# Mutating a minibinder against prefoldin subunit 6

The target is prefoldin subunit 6 from Kickxellaceae.

Target sequence: MAEKRQALEKVTMALQELRKEQATLVSNHQKLDSQLQENEIVEKEFKHLKDNARIYKLIGPVLVPQEKAEATTNVQKRLEYIRDELKRVDARLKKLSEDQQTTSMDAYKLQMELQNASTSASA

Starting binder sequence: MTPAERAAERRRRIRAFLRAVAPALVEMYARHPGEFIHIDPQDAGAGDPEGTAEEFERFMREMRQVIRRARRRARRELRRRAA

Predicted starting complex, target first:
Amino acid sequence: MAEKRQALEKVTMALQELRKEQATLVSNHQKLDSQLQENEIVEKEFKHLKDNARIYKLIGPVLVPQEKAEATTNVQKRLEYIRDELKRVDARLKKLSEDQQTTSMDAYKLQMELQNASTSASA
Amino acid sequence: MTPAERAAERRRRIRAFLRAVAPALVEMYARHPGEFIHIDPQDAGAGDPEGTAEEFERFMREMRQVIRRARRRARRELRRRAA
């Protein structure tokens, strides 16, 4: 009885931790999606610019000239990074969903064992 | 610092940034109408790892509005100078 109650508490705490991590990953995924969409718009805009177009980068309140080739490369590297991060977040979310299902099953089994032990003691 | 206090500080920094950059944009567009400005949210402080998707999207909307207003103001100044 005491061992099973303690195990149920541990599994319940583990499930809470999994849900906390999931919420963080969902929030991160939403931010990465927003950044992806913004950077895809910028990449499309760069394709419409002439090769000699003047591009200014805003650093703080200061406008700094930037070469189109360098600006294009930086956007492409950022897109690659964001897409890789989204793949990692998607994989972790899938793993968390599987762990939550397993952990929920363990909690259910322990609950039923505790109920059965309590019913048998009454009888 | 609490998460709410950090969010309020981020919002204050972004507002201060938007106010500070507007005059520079007007001067640039008055000199170079039609130039493209690339904004890196991380350089503007909007790329904070603790920031939410909503905070990022809000910054981008507000920055586009600042740019649009700066372009309109610069065009009015150019018309005045040409007359």

None of these binders has been made or tested, and all structures and binding effects are computed predictions.

## Along the target's strands and the helix around S34

Q: Binder M28, in helix 1, rests against target strand residues Y56 and L63. What is the expected affinity change for the M28L mutant?

A: An increase, so this becomes the working design. L28 keeps both partners. Binder H32 now meets target R54, and binder I37 meets R54 and Y56, while binder E35 and F36 give up some packing. Leucine, branched and less flexible than methionine, may settle more neatly on this hydrophobic patch.

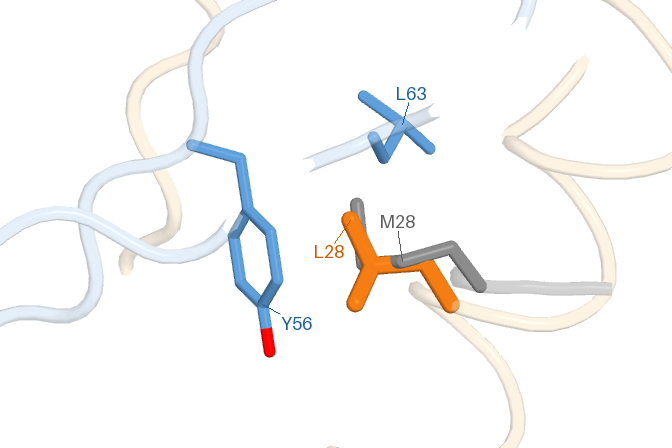
M28L beside target Y56 and L63, with the old side chain in gray, the new one in orange and target residues in blue. These views use one predicted model apiece and draw its polar contacts as dashes; a bond that most other predictions lack is treated as absent in the text.

Q: Binder G45, in helix 2, has no lasting contact with the target. Does G45L render the binder less effective?

A: No, it is predicted to be about equally effective, and the mutation is not kept. Leucine finds no steady partner either, although binder F36 picks up target E45.

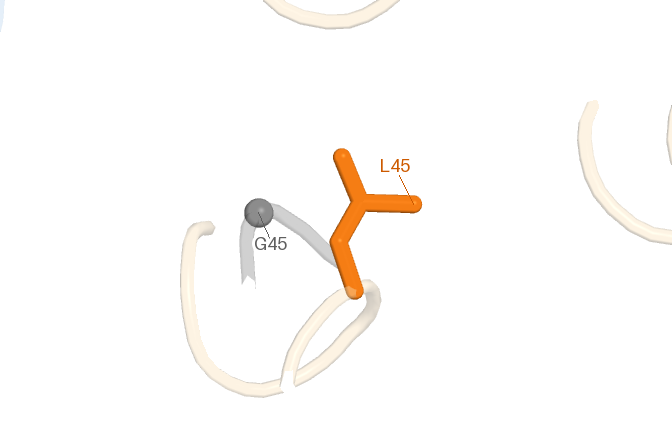
G45L, with the old binder laid onto the new pose and no target residue near enough to draw.

Q: Binder A20, in helix 1, just grazes P61 in a target loop. How does A20E change affinity?

A: The prediction leaves it about unchanged, and the working design stays. The longer glutamate lies against target P61, but this contact alone seems to add little.

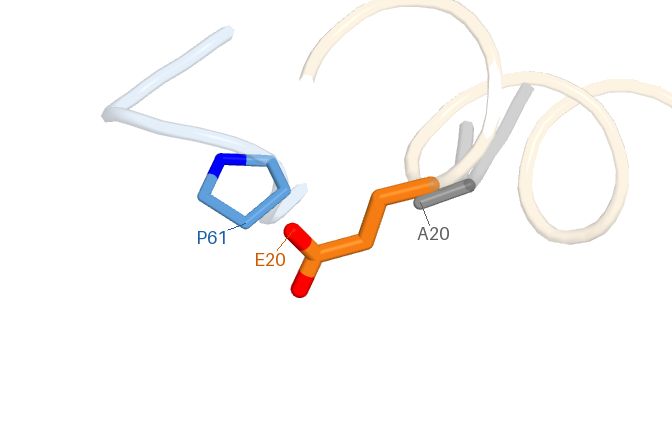
A20E beside target P61.

Q: Binder A24, in helix 1, brushes target P61 and L63. Binder E57, in helix 3, rests on target S34 and hydrogen-bonds to it. After A24I/E57V, does the binder bind more or less avidly?

A: Far less avidly, by prediction. I24 has no steady contact, V57 only grazes S34, and the backbone hydrogen bond between binder H38 and target R54 disappears. Valine cannot make a side-chain hydrogen bond, and isoleucine may displace helix 1, so either could be responsible.

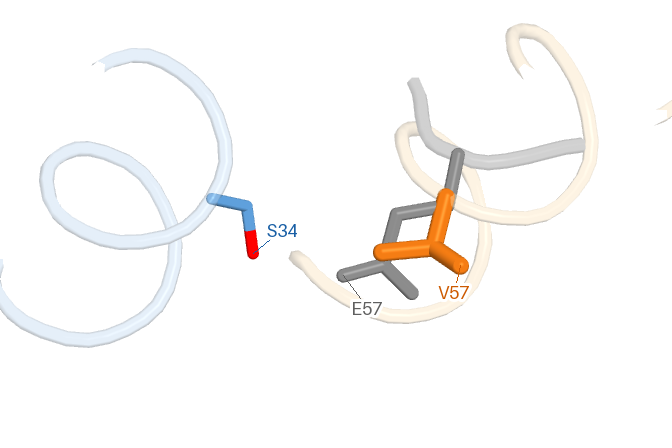
E57V beside target S34.

Q: Binder F17, in helix 1, lies against target L58 and G60. Would F17I be a step backward?

A: No, the prediction is more like standing still, and F17 stays. I17 only skims target G60 and P61, and binder L28 and I39 lose some packing. The ring appears dispensable, though the contacts do not explain why these losses cost so little.

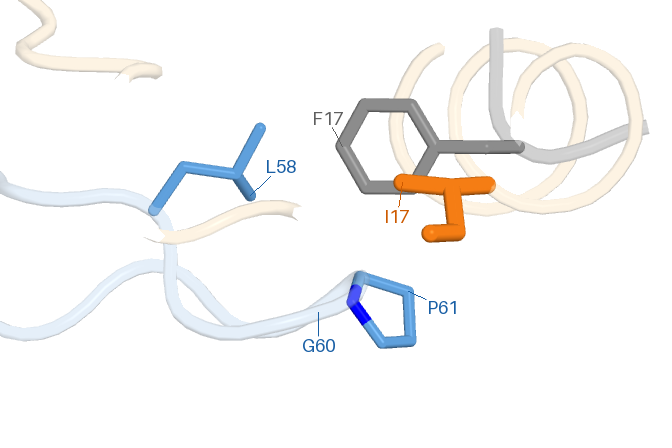
F17I with target L58, G60 and P61.

## The binder's loops and helix 3

Q: Binder G51, in a loop, hydrogen-bonds through its backbone to target K31. What affinity change is expected for G51L?

A: A decrease. L51 keeps the bond, so the contacts offer no explanation. Glycine may let this loop take a shape that is strained with leucine.

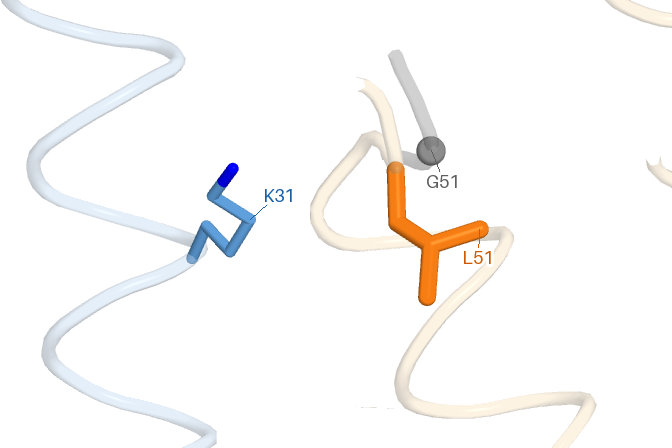
G51L beside target K31.

Q: Binder L25, in helix 1, touches target L63. Binder loop residue F36 touches target L49 and shares a backbone hydrogen bond with R54, while binder E57 bonds to target S34. Does L25F/F36L/E57Q make the binder less effective?

A: Yes, predicted binding is weaker. F25 reaches target L58 as well as L63, L36 touches target E45 and L49 but loses the backbone bond, and Q57 still bonds to S34. Binder V21, I37 and D40 each lose a contact with the target strand. Poorer seating there is plausible, but no single mutation can be blamed.

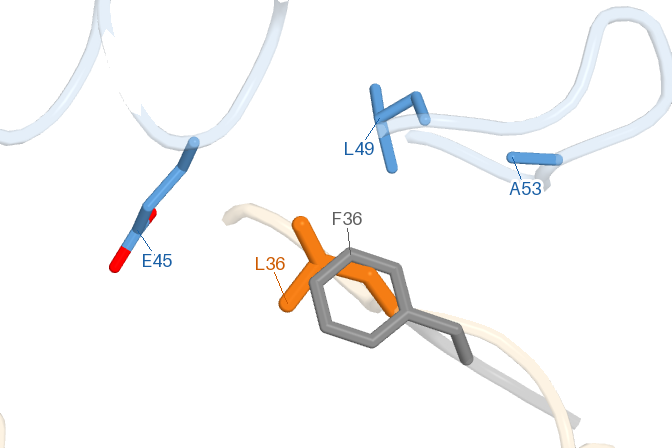
F36L with target E45, L49 and A53.

Q: Binder A53, in helix 3, sits against target helix residues Q30 and K31. How does A53V change affinity?

A: It is expected to lower it. V53 has the same partners, so no lost contact accounts for this. Valine's branched side chain may be too bulky where the helices meet, and it is less suited to a helix than alanine.

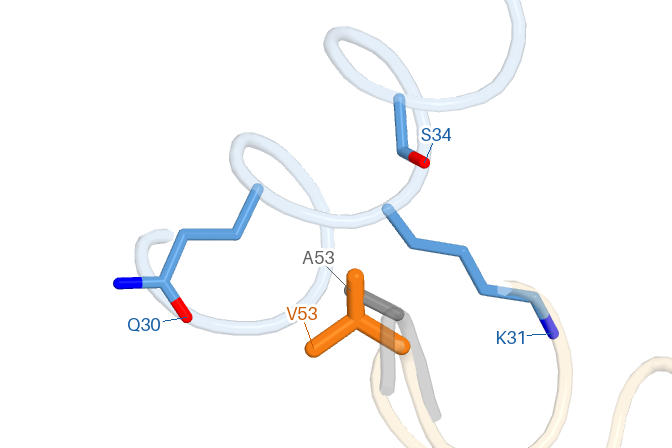
A53V with target Q30, K31 and S34.

Q: Binder F56, in helix 3, spreads across target S34, Q35 and E38. After F56R, is binding more or less avid?

A: Much less avid, in the model. R56 forms a salt bridge with E38 but loses the ring's packing, and binder D48 loses its backbone hydrogen bond to target K31. Even on this polar surface, a charge pair seems a poor substitute for a broad, flat ring.

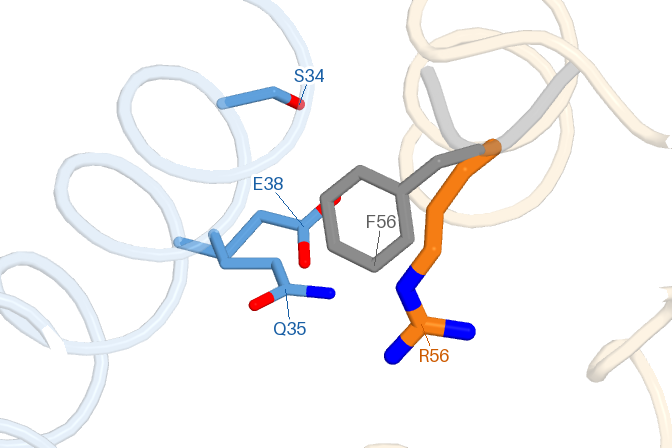
F56R with target S34, Q35 and E38.

## The strand pairing and its flanks

Q: Binder I37, in the loop just before the binder's strand, leans on target R54 and Y56. Would I37E set the binder back?

A: Yes, predicted binding worsens greatly. E37 finds no stable partner, not even the positive R54, and binder F36 and H38 both lose backbone hydrogen bonds to that target residue. A hydrophobic side chain here probably helps hold the two backbones together.

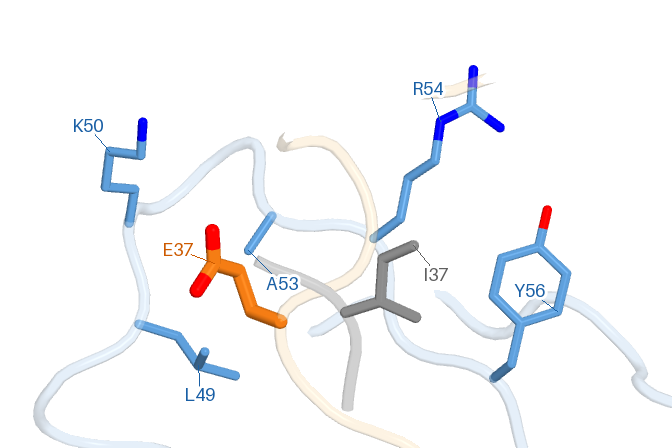
I37E with target L49, K50, A53, R54 and Y56.

Q: In helix 1, binder V21 nestles against target L58 and P61, and binder A24 lightly touches P61 and L63. What is the expected affinity change for V21F/A24V?

A: A large decrease. F21 keeps only P61, V24 has no steady contact, and binder F17 comes away from target L58 and G60. The added bulk may push helix 1 off the target. Both mutants that enlarge position 24 fare badly, but neither isolates it.

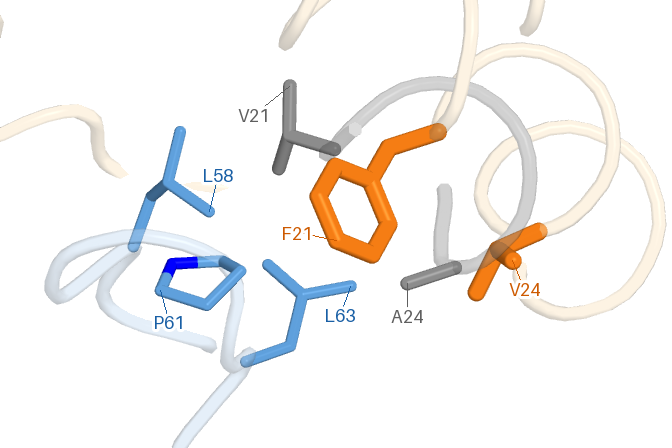
V21F/A24V with target L58, P61 and L63.

Q: Binder F36 contacts target L49 and the R54 backbone. In helix 3, binder F56 covers target S34, Q35 and E38, and binder M60 also touches E38. Does F36E/F56R/M60R render the binder less effective?

A: Yes, it is predicted to be far less effective. Both arginines form salt bridges with target E38, and E36 adds a hydrogen bond to the backbone of target K50. However, binder D48 and G51 lose their bonds to target K31. F56R is very damaging alone and could explain the result, leaving the other two effects unclear.

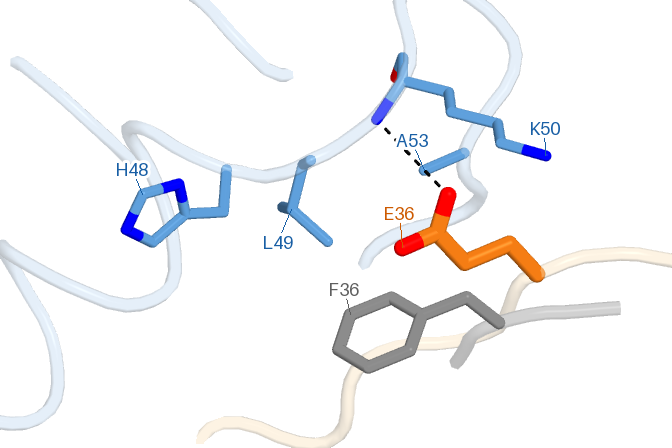
F36E with target H48, L49, K50 and A53.

Q: Binder loop residue E35 forms a salt bridge with target R54. Binder strand residue D40 forms another with target R78, touches K57, and pairs its backbone with Y56 and L58. What does E35K/D40R do to affinity?

A: It is predicted to lower it sharply. The model cannot place this binder reliably, so no new contacts can be described. Both mutations put positive charge where a target arginine had an acidic partner, making repulsion a likely cause, though their shares are unknown.

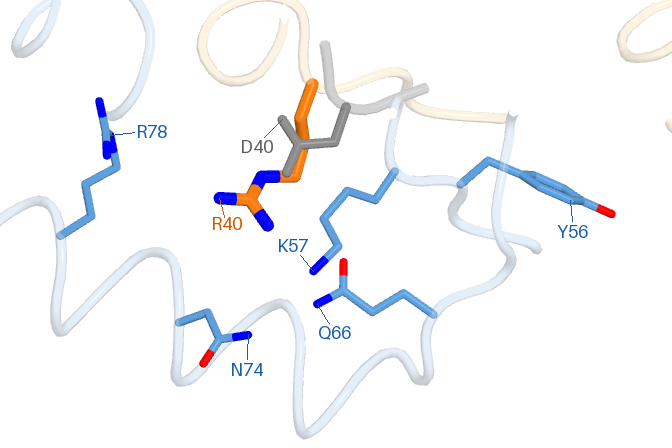
D40R with target Y56, K57, Q66, N74 and R78.

## Across the binder's helices and the loop before its strand

Q: Binder A20 grazes target P61, and binder G45 has no steady partner. After A20E/G45L, does the binder hold the target more or less avidly?

A: More avidly, by prediction, and both mutations join the working design. E20 rests on P61, while L45 still lacks a lasting contact. Each is about neutral alone, so two small benefits may be adding up, but the contacts do not settle this.

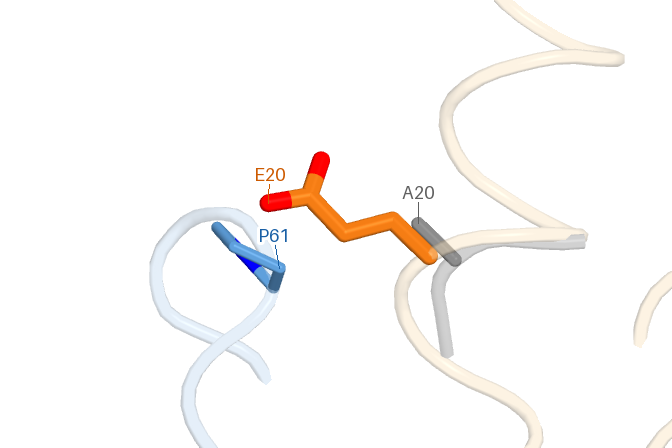
A20E next to target P61.

Q: Binder F17 now touches target L58, G60 and P61, binder F36 touches target L49, and binder E57 rests on and bonds to target S34. Would F17Y/F36R/E57N be a step backward?

A: No, it is a predicted step forward, and all three are carried on. Y17 hydrogen-bonds to the backbone of target G60, R36 only brushes target R54, and N57 keeps the bond to S34. Binder H32 and D43 gain hydrogen bonds to target Y56 and G60 respectively, while binder Q42 loses its contacts with target N39 and R78. Tyrosine's hydroxyl may suit the target loop's exposed backbone, but the credit belongs to the set.

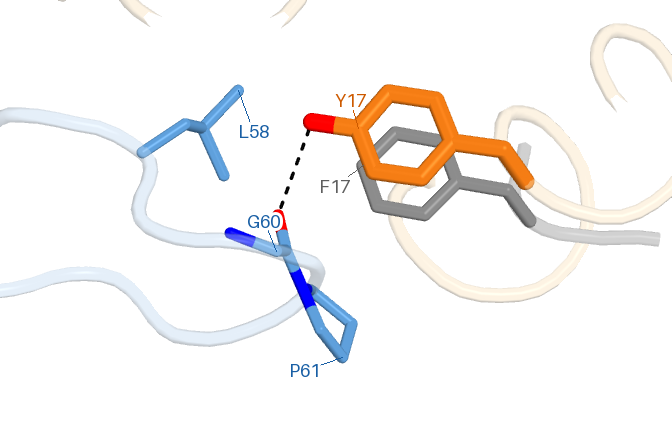
F17Y with target L58, G60 and P61.

Q: Binder I37 leans on target R54, and binder A53 on target Q30 and K31. What affinity change is expected for I37Q/A53Q?

A: A large decrease, with no dependable bound structure from which to read contacts. Glutamine makes position 37 polar and position 53 bulkier. Judging from I37E and A53V, either change could hurt.

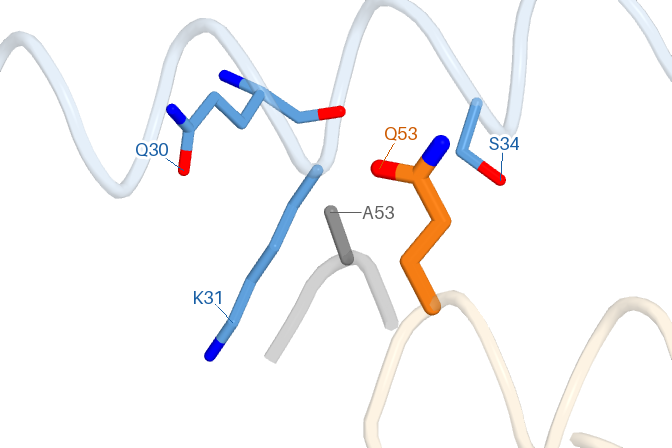
A53Q with target Q30, K31 and S34.

## The whole interface

The best design carries F17Y/A20E/M28L/F36R/G45L/E57N and is predicted to bind far better than the starting binder. In its confidently modelled interface, binder L45 does reach the target, lying against E38 and N39 and making a backbone hydrogen bond to Q35.

Final binder sequence: MTPAERAAERRRRIRAYLREVAPALVELYARHPGERIHIDPQDALAGDPEGTAEEFNRFMREMRQVIRRARRRARRELRRRAA

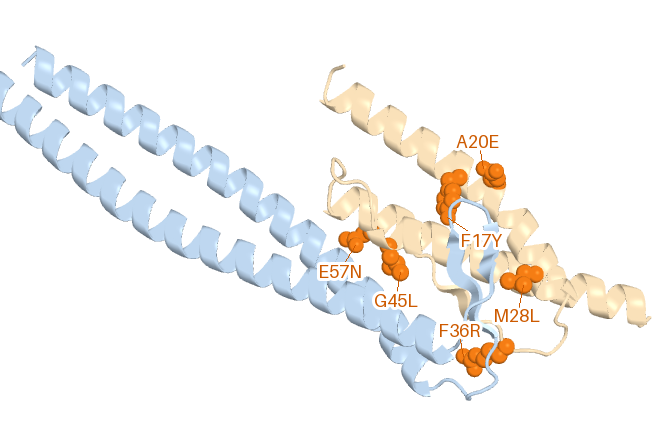
The final complex, with the target in pale blue, the binder in pale orange and side chains that differ from the start as orange spheres.

The predictions favor a binder that pairs the backbone of its H38 and D40 with target R54, Y56 and L58. Around that pairing, they favor a hydrophobic binder I37 and acidic binder E35 and D40 facing the target's arginines. Binder position 36 need not be aromatic.

In binder helix 1, they favor the aliphatic V21, L25 and L28 against target Y56, L58, P61 and L63, with a small residue at binder position 24. Binder Y17 and E20, like L45 in helix 2, are supported only as parts of combinations. Facing the target helix from Q30 to E38, the favored binder residues are glycine at 51, alanine at 53, an aromatic ring at 56 and probably a hydrogen-bonding side chain at 57.

They disfavor polar residues at binder position 37, reversing the charges at 35 and 40 together, and extra bulk at 51, at 53, or at 21 and 24 together. They also argue against trading the ring at 56 for a salt bridge with target E38.